# A minibinder against a Photorhabdus tautomerase-like protein

## The starting design

The starting design was a helical minibinder of 93 residues, modelled against a 4-oxalocrotonate tautomerase-like domain-containing protein from Photorhabdus. All structures and binding outcomes here were computed, not measured.

Target sequence: MPIIEYLSLEPAPPEAFLKTICDRIQVILQLAPNHVWSFWHPIDPACFFKPDWETASASAPLVKIRCKSTYSNQAVQDIITCVANGIVEVFGVNRDEIYIVVDRVHPDHLFVRGQLWSQ

Starting binder sequence: SYEALFDSSLNKGKYAKFAATFAKVFGDPEDYPKNLLTVVLENIREKGMTVEEALARFRENLKNDDKIPSDEQIDEIIAAARPVVEGVLAQLN

The predicted pose of the binder on its target:
């Protein structure tokens, strides 16, 4: 963790986008390498409804992030800002088109490395 | 840049010890440990933290890792980081 999920009409992310953003976040949070993961979820246009948003530029992905509840509010804001800036840089969309939501994970609600995470 | 200073004759041995101590816990991530110490140095030089404040933040960040390092493992990593950080700061004149 963190885990970043992108929901988009695009069938695949631009080359290296997922890794680049994950690499930036793991440095910001001073994590071991490969502990920030991300997944791209292409959405069928028939299953997509986002009509009342300004879309004058290319559609930005909708972003859902899970991170531990032990991170400070500043650390969470740094993650959000890193993802938002990466989306602007790569997709060339207006920053106003970006939607990011973060869900906080309780330490006892995470199973990792063969055990419940606590602390 | 800080990367060149980690490889200097003054710091190379201290950095190698830090990287090895980190790798015992997290594996061998090549040059990635340089990125972690670069954040420490940036917090000191650009954000005005003391060495102790920057290392305390690094300690808190290590506690949040999915690997679940022990307090002893974290203490060893921080203890190995300090001489490298201080050595680089001494060369930044």
């Amino acid at each position: 963790m963190p885990i970043i999920e992108y929901l988009s009409l695009e069938p695949a992310p631009p080359e290296a986008f997922l890794k680049t953003i994950c690499d930036r976040i793991q440095v910001i949070l001073q994590l071991a390498p490969n502990h920030v993961w991300s997944f791209w979820h292409p959405i069928d246009p028939a299953c997509f409804f986002k009509p009342d948003w300004e879309t004058a530029s290319a559609s930005a992905p909708l972003v859902k992030i899970r991170c531990k509840s032990t991170y400070s509010n500043q650390a969470v804001q740094d993650i959000i800002t890193c993802v938002a800036n990466g989306i602007v840089e790569v997709f060339g969309v207006n920053r106003d088109e970006i939607y990011i939501v973060v869900d906080r994970v309780h330490p006892d609600h995470l199973f990792v490395r063969g055990q419940l995470w606590s602390q | 840049s800080y990367e060149a200073l980690f490889d200097s004759s003054l710091n190379k041995g201290k950095y190698a010890k830090f990287a090895a101590t980190f790798a015992k816990v997290f594996g061998d991530p090549e040059d990635y440990p340089k990125n972690l110490l670069t954040v420490v140095l940036e917090n000191i030089r650009e954000k005005g933290m003391t060495v102790e404040e920057a290392l305390a933040r690094f300690r808190e960040n290590l506690k949040n890792d999915d690997k679940i390092p022990s307090d002893e493992q974290i203490d060893e990593i921080i203890a190995a980081a300090r001489p490298v950080v201080e050595g680089v700061l001494a060369q930044l004149n």

The binder sat mainly against the target loop running from Gln30 to Pro33. Binder Phe26 and Pro29 lay at one end of this loop, while Tyr32, Leu36 and Val39 from helix 3 and Phe58 and Asn61 from helix 4 gathered along it. Binder Asn64 reached target Lys68, Thr70 and Tyr71, and the binder loop from Asp65 to Ile68 extended toward target Met1, His35 and Arg113.

Each candidate carried a single substitution and was compared with the running best, initially the starting design.

## Helices 3 and 4 and the adjoining loop

Applied to the running best, binder Tyr32 to Leu was predicted to disfavor binding. The tyrosine had hydrogen-bonded to the backbone of target Gln26 and Leu31 and lain against those residues, Val27, Ala32 and Pro33. The candidate could not be placed reliably, but losing both the broad ring and its hydroxyl was a plausible cause.

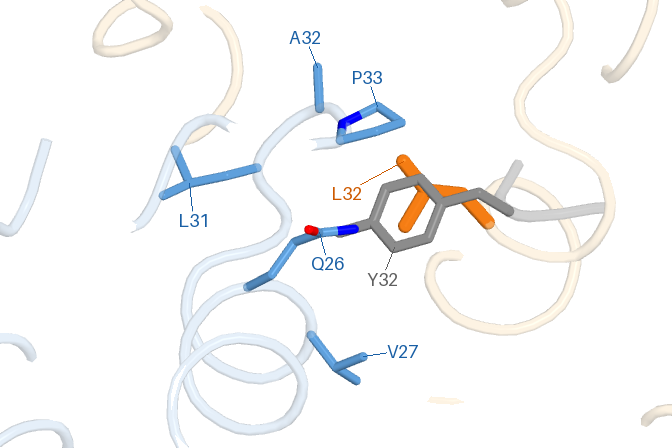
Binder Tyr32 to Leu near target Gln26, Leu31 and Pro33, with the old side chain in gray, the new one in orange and target residues in blue. Only one of the repeated predictions is pictured each time, with dashes for its possible hydrogen bonds; some don't hold up in repeat predictions, and the text doesn't count them.

Asn61 to Trp, within helix 4 of the binder, disfavored modelled binding to the target. Asparagine had fitted against target Leu29 and Gln30 and hydrogen-bonded to the latter. No dependable complex emerged with tryptophan, whose bulky ring probably could not reproduce that compact polar contact.

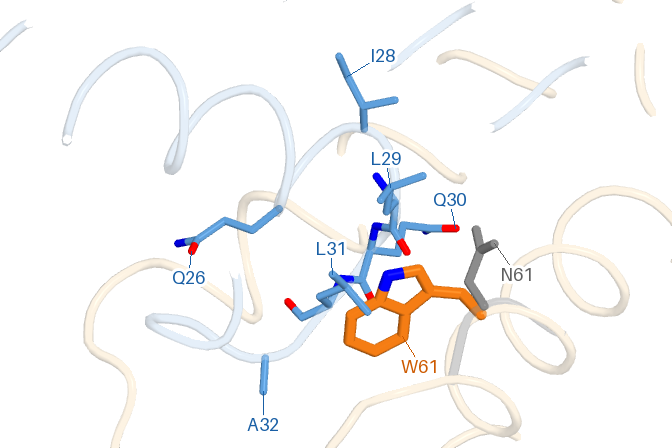
Binder Asn61 to Trp, laid onto the earlier design's pose, near target Leu29, Gln30 and Leu31.

Taken on its own, binder Asp66 to Tyr appeared to disfavor binding in the prediction. This loop aspartate had formed a salt bridge with target Lys68, hydrogen-bonded to the Met1 backbone and touched Met1 and Val112. The tyrosine's placement was uncertain, though a neutral side chain could not have kept the charge pairing.

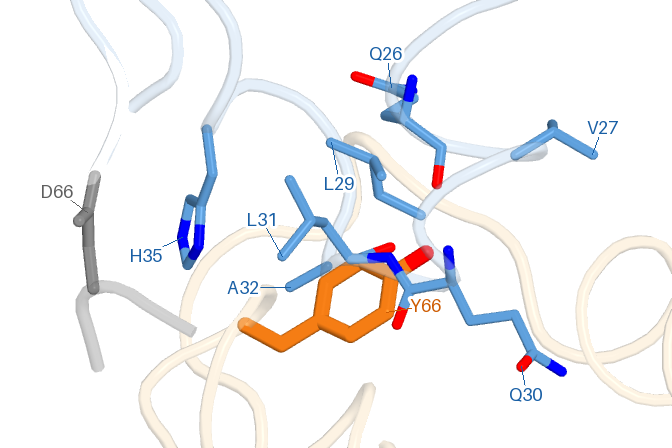
Binder Asp66 to Tyr, superimposed on the earlier design's pose, with target Leu31, Ala32 and His35.

Against the running best, the binder's Val39 to Leu variant lost on predicted affinity. Valine, in helix 3, had rested against target Gln30. The candidate gave no trustworthy bound arrangement; since both residues are hydrophobic, leucine's extra length or different branching was the likelier problem.

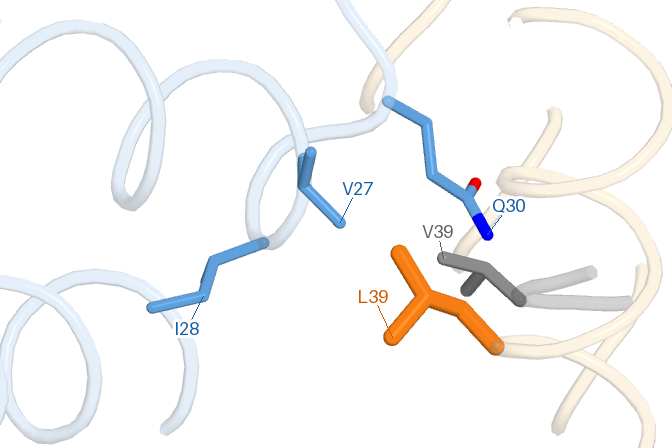
Binder Val39 to Leu beside target Val27, Ile28 and Gln30.

When made in the running best, binder Tyr32 to Ile was computed to disfavor binding. As with leucine, the model did not settle on a position for the binder. The shared result suggested that an aliphatic side chain could not replace tyrosine's combination of wide surface contact and hydrogen bonding to the target backbone.

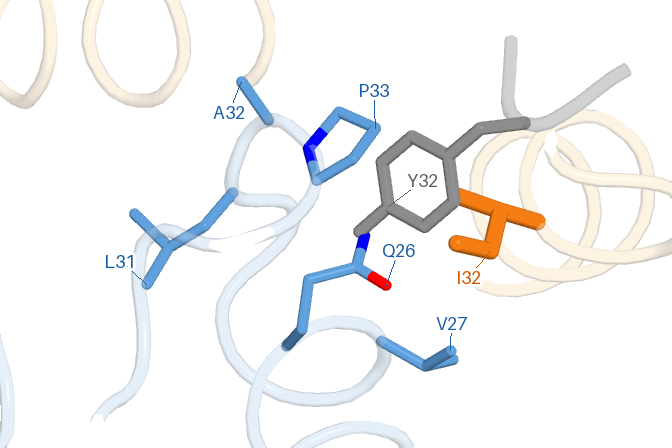
Binder Tyr32 to Ile beside target Gln26, Leu31, Ala32 and Pro33.

Phe58 to Leu, within helix 4 of the binder, strongly favored predicted binding to the target. Leucine touched target Gln30, as phenylalanine had, but nearby contacts shifted. Binder Tyr32 gained contact with Gln30 while giving up its packing against target Gln26 and its hydrogen bond to the Leu31 backbone, and binder Asn61 stopped packing against Gln30. The smaller side chain may have let the helices seat better around that glutamine. This candidate became the running best.

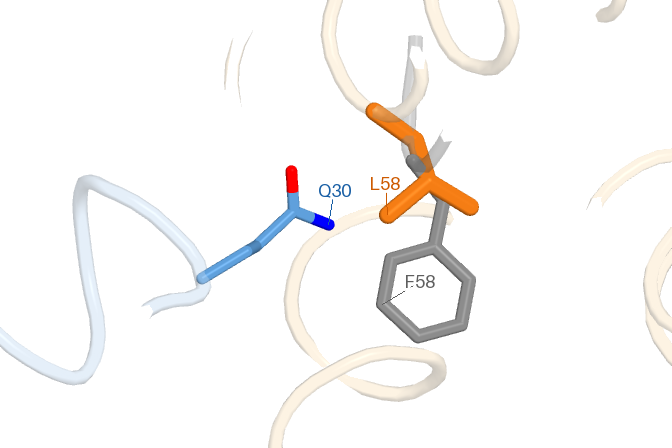
Binder Phe58 to Leu next to target Gln30.

Taken alone, binder Asn61 to Thr appeared to weaken predicted binding greatly. Asparagine had still been touching target Leu29 and hydrogen-bonding to Gln30, whereas the threonine candidate had no reliable placement. With both a larger residue and a shorter polar one faring poorly, the position seemed to depend on the reach and geometry of asparagine's amide.

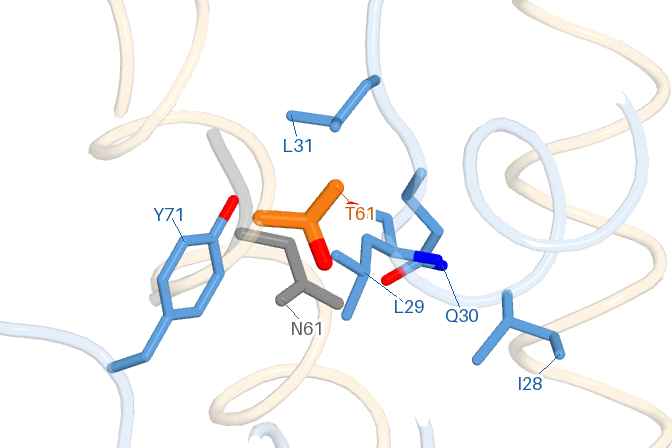
Binder Asn61 to Thr, laid onto the earlier design's pose, near target Leu29, Gln30 and Tyr71.

## The binder loops facing target Pro33 and Arg113

Against the running best, the binder's Pro29 to Asp variant won on predicted affinity. Proline had leaned on target Pro33, whereas aspartate only grazed it, so direct contacts did not explain the gain. A polar residue may simply have suited this loop at the edge of the interface. Asp29 was carried forward alongside Leu58.

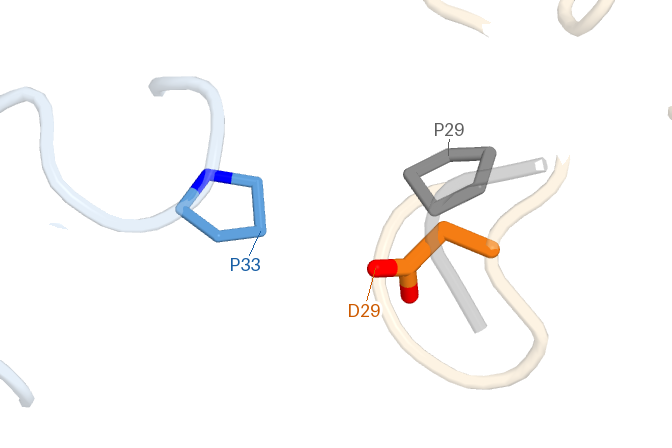
Binder Pro29 to Asp next to target Pro33.

Applied to the running best, binder Lys67 to Pro was predicted to disfavor binding strongly. The lysine had made a backbone hydrogen bond to target Arg113, despite bringing its positive charge close to the arginine's. Proline removed that charge but yielded no convincing complex, perhaps because the loop needed a flexible, polar residue here.

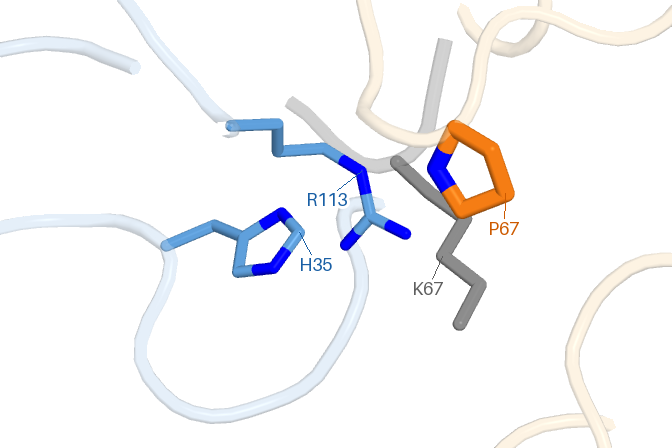
Binder Lys67 to Pro near target His35 and Arg113.

Asp29 to Leu, in the binder loop preceding helix 3, disfavored modelled binding. The faint contact with target Pro33 gave way to no consistent contact at all. Elsewhere, binder Asn61 regained packing against target Gln30, and binder Lys67 lost its backbone hydrogen bond to target Arg113. Aspartate had now outperformed both proline and leucine, consistent with a preference for polarity where there was little to bury.

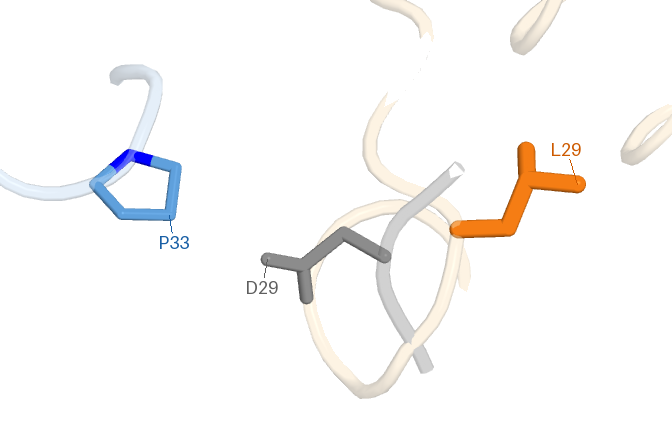
Binder Asp29 to Leu with target Pro33.

On its own, binder Lys67 to Ile appeared to be strongly unfavorable for predicted binding. The candidate could not be positioned with confidence, leaving the fate of the backbone bond to target Arg113 unknown. Isoleucine lacks proline's backbone ring, so the loss of lysine's long, charged side chain was the more likely common cause.

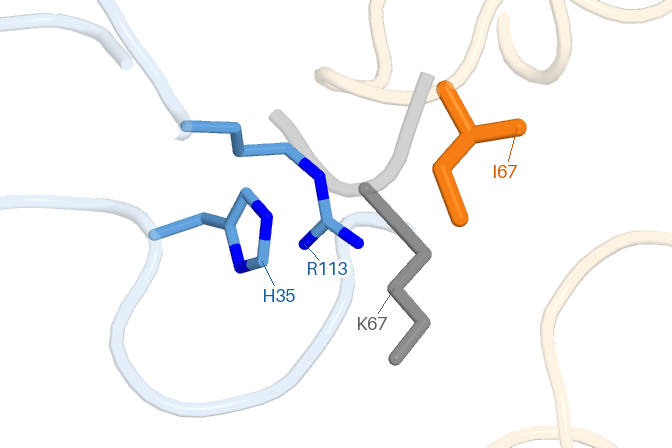
Binder Lys67 to Ile near target His35 and Arg113.

## Along the target loop from Gln30 to His35

Compared with the running best, the binder's Leu36 to Glu variant lost heavily on predicted affinity. Leucine had lain against target Gln30 while its backbone hydrogen-bonded to the same residue. No credible bound structure was obtained with glutamate, possibly because a charge was costly to accommodate this close to the center of the interface.

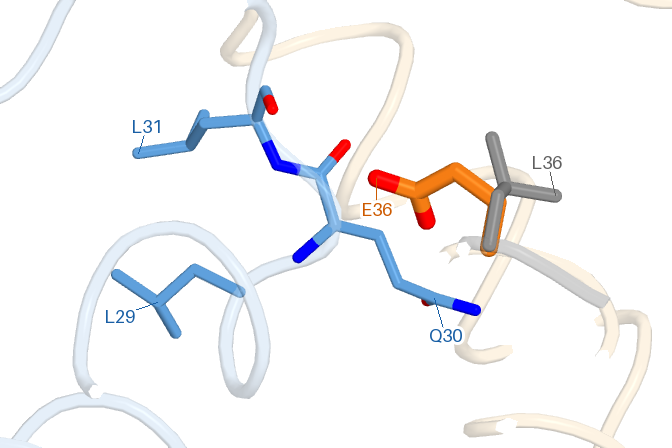
Binder Leu36 to Glu, superimposed on the earlier design's pose, with target Leu29, Gln30 and Leu31.

Introduced into the running best, binder Leu36 to Val was predicted to favor binding. Valine kept the backbone hydrogen bond to target Gln30 but dropped the packing, and binder Lys67 lost its backbone bond to target Arg113. These losses did not account for the improvement, although a compact, uncharged residue may have fitted better beside Gln30. Val36 joined Asp29 and Leu58 in the running best.

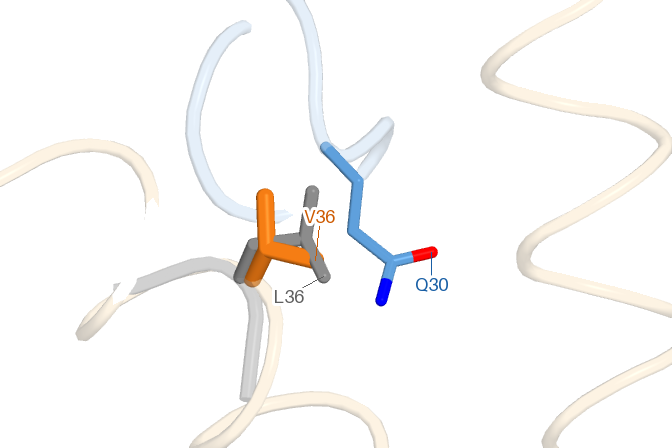
Binder Leu36 to Val next to target Gln30.

Asp65 to Gln, within the binder loop after helix 4, disfavored computed binding. Glutamine kept the contact with target Leu31 and the bond to the Ala32 backbone, and added hydrogen bonds to the Gln30 backbone and, through its own backbone, to Trp117. It lost aspartate's bond to target His35, which bonded instead to the backbone of binder Asp66. Binder Glu60 also lost its hydrogen bonds to target Ser72, and binder Asn64 its packing against target Thr70. The longer, neutral side chain seemed to gain local contacts at the expense of helix 4.

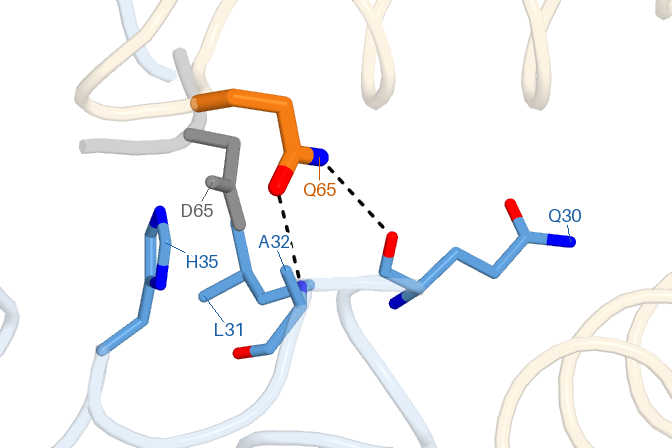
Binder Asp65 to Gln among target Gln30, Leu31, Ala32 and His35.

Taken on its own in the updated running best, binder Tyr32 to Leu again appeared to disfavor predicted binding. By now the tyrosine hydrogen-bonded to the backbone of target Gln30 and Ala32 and covered the stretch from Gln30 to Pro33. Leucine touched only Ala32 and Pro33 and made no hydrogen bonds to the target, supporting the earlier inference about the ring and hydroxyl.

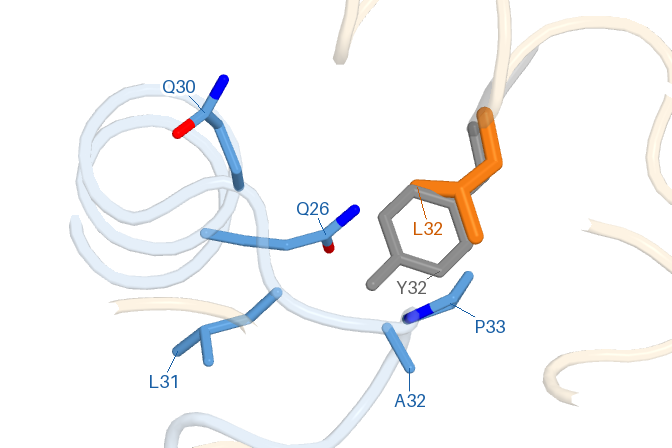
Binder Tyr32 to Leu beside target Gln30, Leu31, Ala32 and Pro33.

## The flanks of the interface

Against the running best, the binder's Lys63 to Gln variant tied on predicted affinity. Both side chains merely brushed target Gln119, so the charge at this helix 4 position seemed to matter little. The running best kept its lysine.

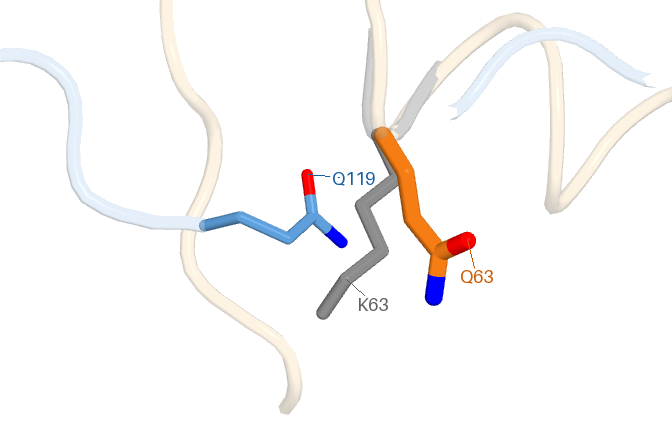
Binder Lys63 to Gln near target Gln119.

Applied to the running best, binder Glu60 to Leu was computed to disfavor binding. Glutamate had sat against target Ser72 and hydrogen-bonded to both its backbone and its side chain. Leucine made only glancing contact with target Thr70 and Ser72, and its inability to accept those bonds probably explained the decline.

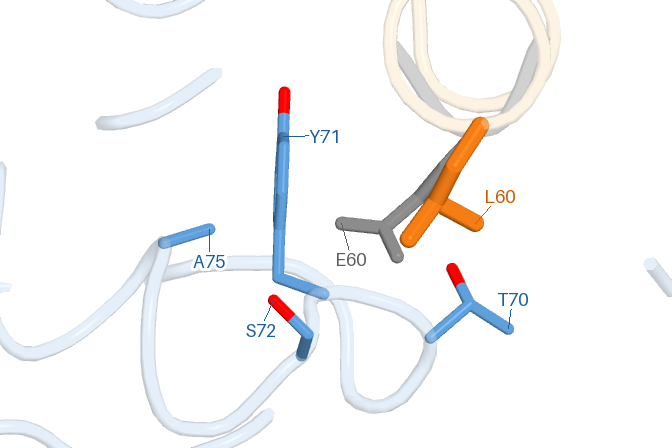
Binder Glu60 to Leu near target Thr70, Tyr71, Ser72 and Ala75.

Val39 to Tyr, within helix 3 of the binder, strongly disfavored predicted binding. Tyrosine kept valine's contacts with target Val27 and Gln30 and also reached Ile28. Binder Asn61 gained a hydrogen bond to the Ile28 backbone, but binder Phe26 lost contact with target Ala32. Together with the earlier leucine result, this suggested that extra bulk here disturbed the binder's seating, even when it added contacts.

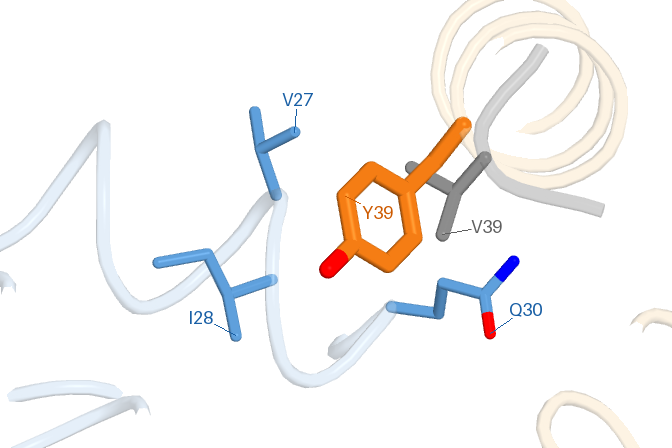
Binder Val39 to Tyr beside target Val27, Ile28 and Gln30.

## The whole interface

The best design overall combined Pro29 to Asp, Leu36 to Val and Phe58 to Leu. It was predicted to bind far better than the starting design, and its interface was modelled with confidence.

Final binder sequence: SYEALFDSSLNKGKYAKFAATFAKVFGDDEDYPKNVLTVVLENIREKGMTVEEALARLRENLKNDDKIPSDEQIDEIIAAARPVVEGVLAQLN

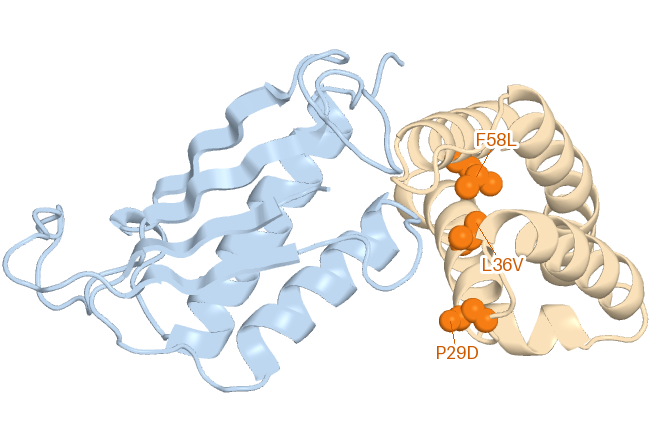
The final complex, with the target in pale blue, the binder in pale orange and the substituted side chains Asp29, Val36 and Leu58 as orange spheres.

The predictions favored a binder that surrounded target Gln30 with modestly sized hydrophobic residues and well-placed polar groups. On the binder, that meant leucine over phenylalanine at position 58, valine at 36 and 39, asparagine at 61, and tyrosine at 32 to cover the target loop and bond to its backbone. Aspartate was preferred at the peripheral position 29, while position 63 accepted lysine or glutamine.

Beyond that center, the predictions favored acidic binder side chains with specific partners: Glu60 with target Ser72, Asp65 with target His35 and the Ala32 backbone, and Asp66 with target Lys68. The final model also paired binder Arg57 with target Asp78, binder Asn64 with target Thr70, binder Phe26 with target Ala32, and binder Ile68 with target Arg113, though none of these was varied.

The binder changes to avoid, according to the predictions, were aliphatic residues at 32, a negative charge at 36, added bulk at 39, tryptophan or threonine at 61, and neutral replacements for the acids at 60, 65 and 66. They also favored keeping binder Lys67 over a nonpolar substitute, despite the like charge of target Arg113 nearby.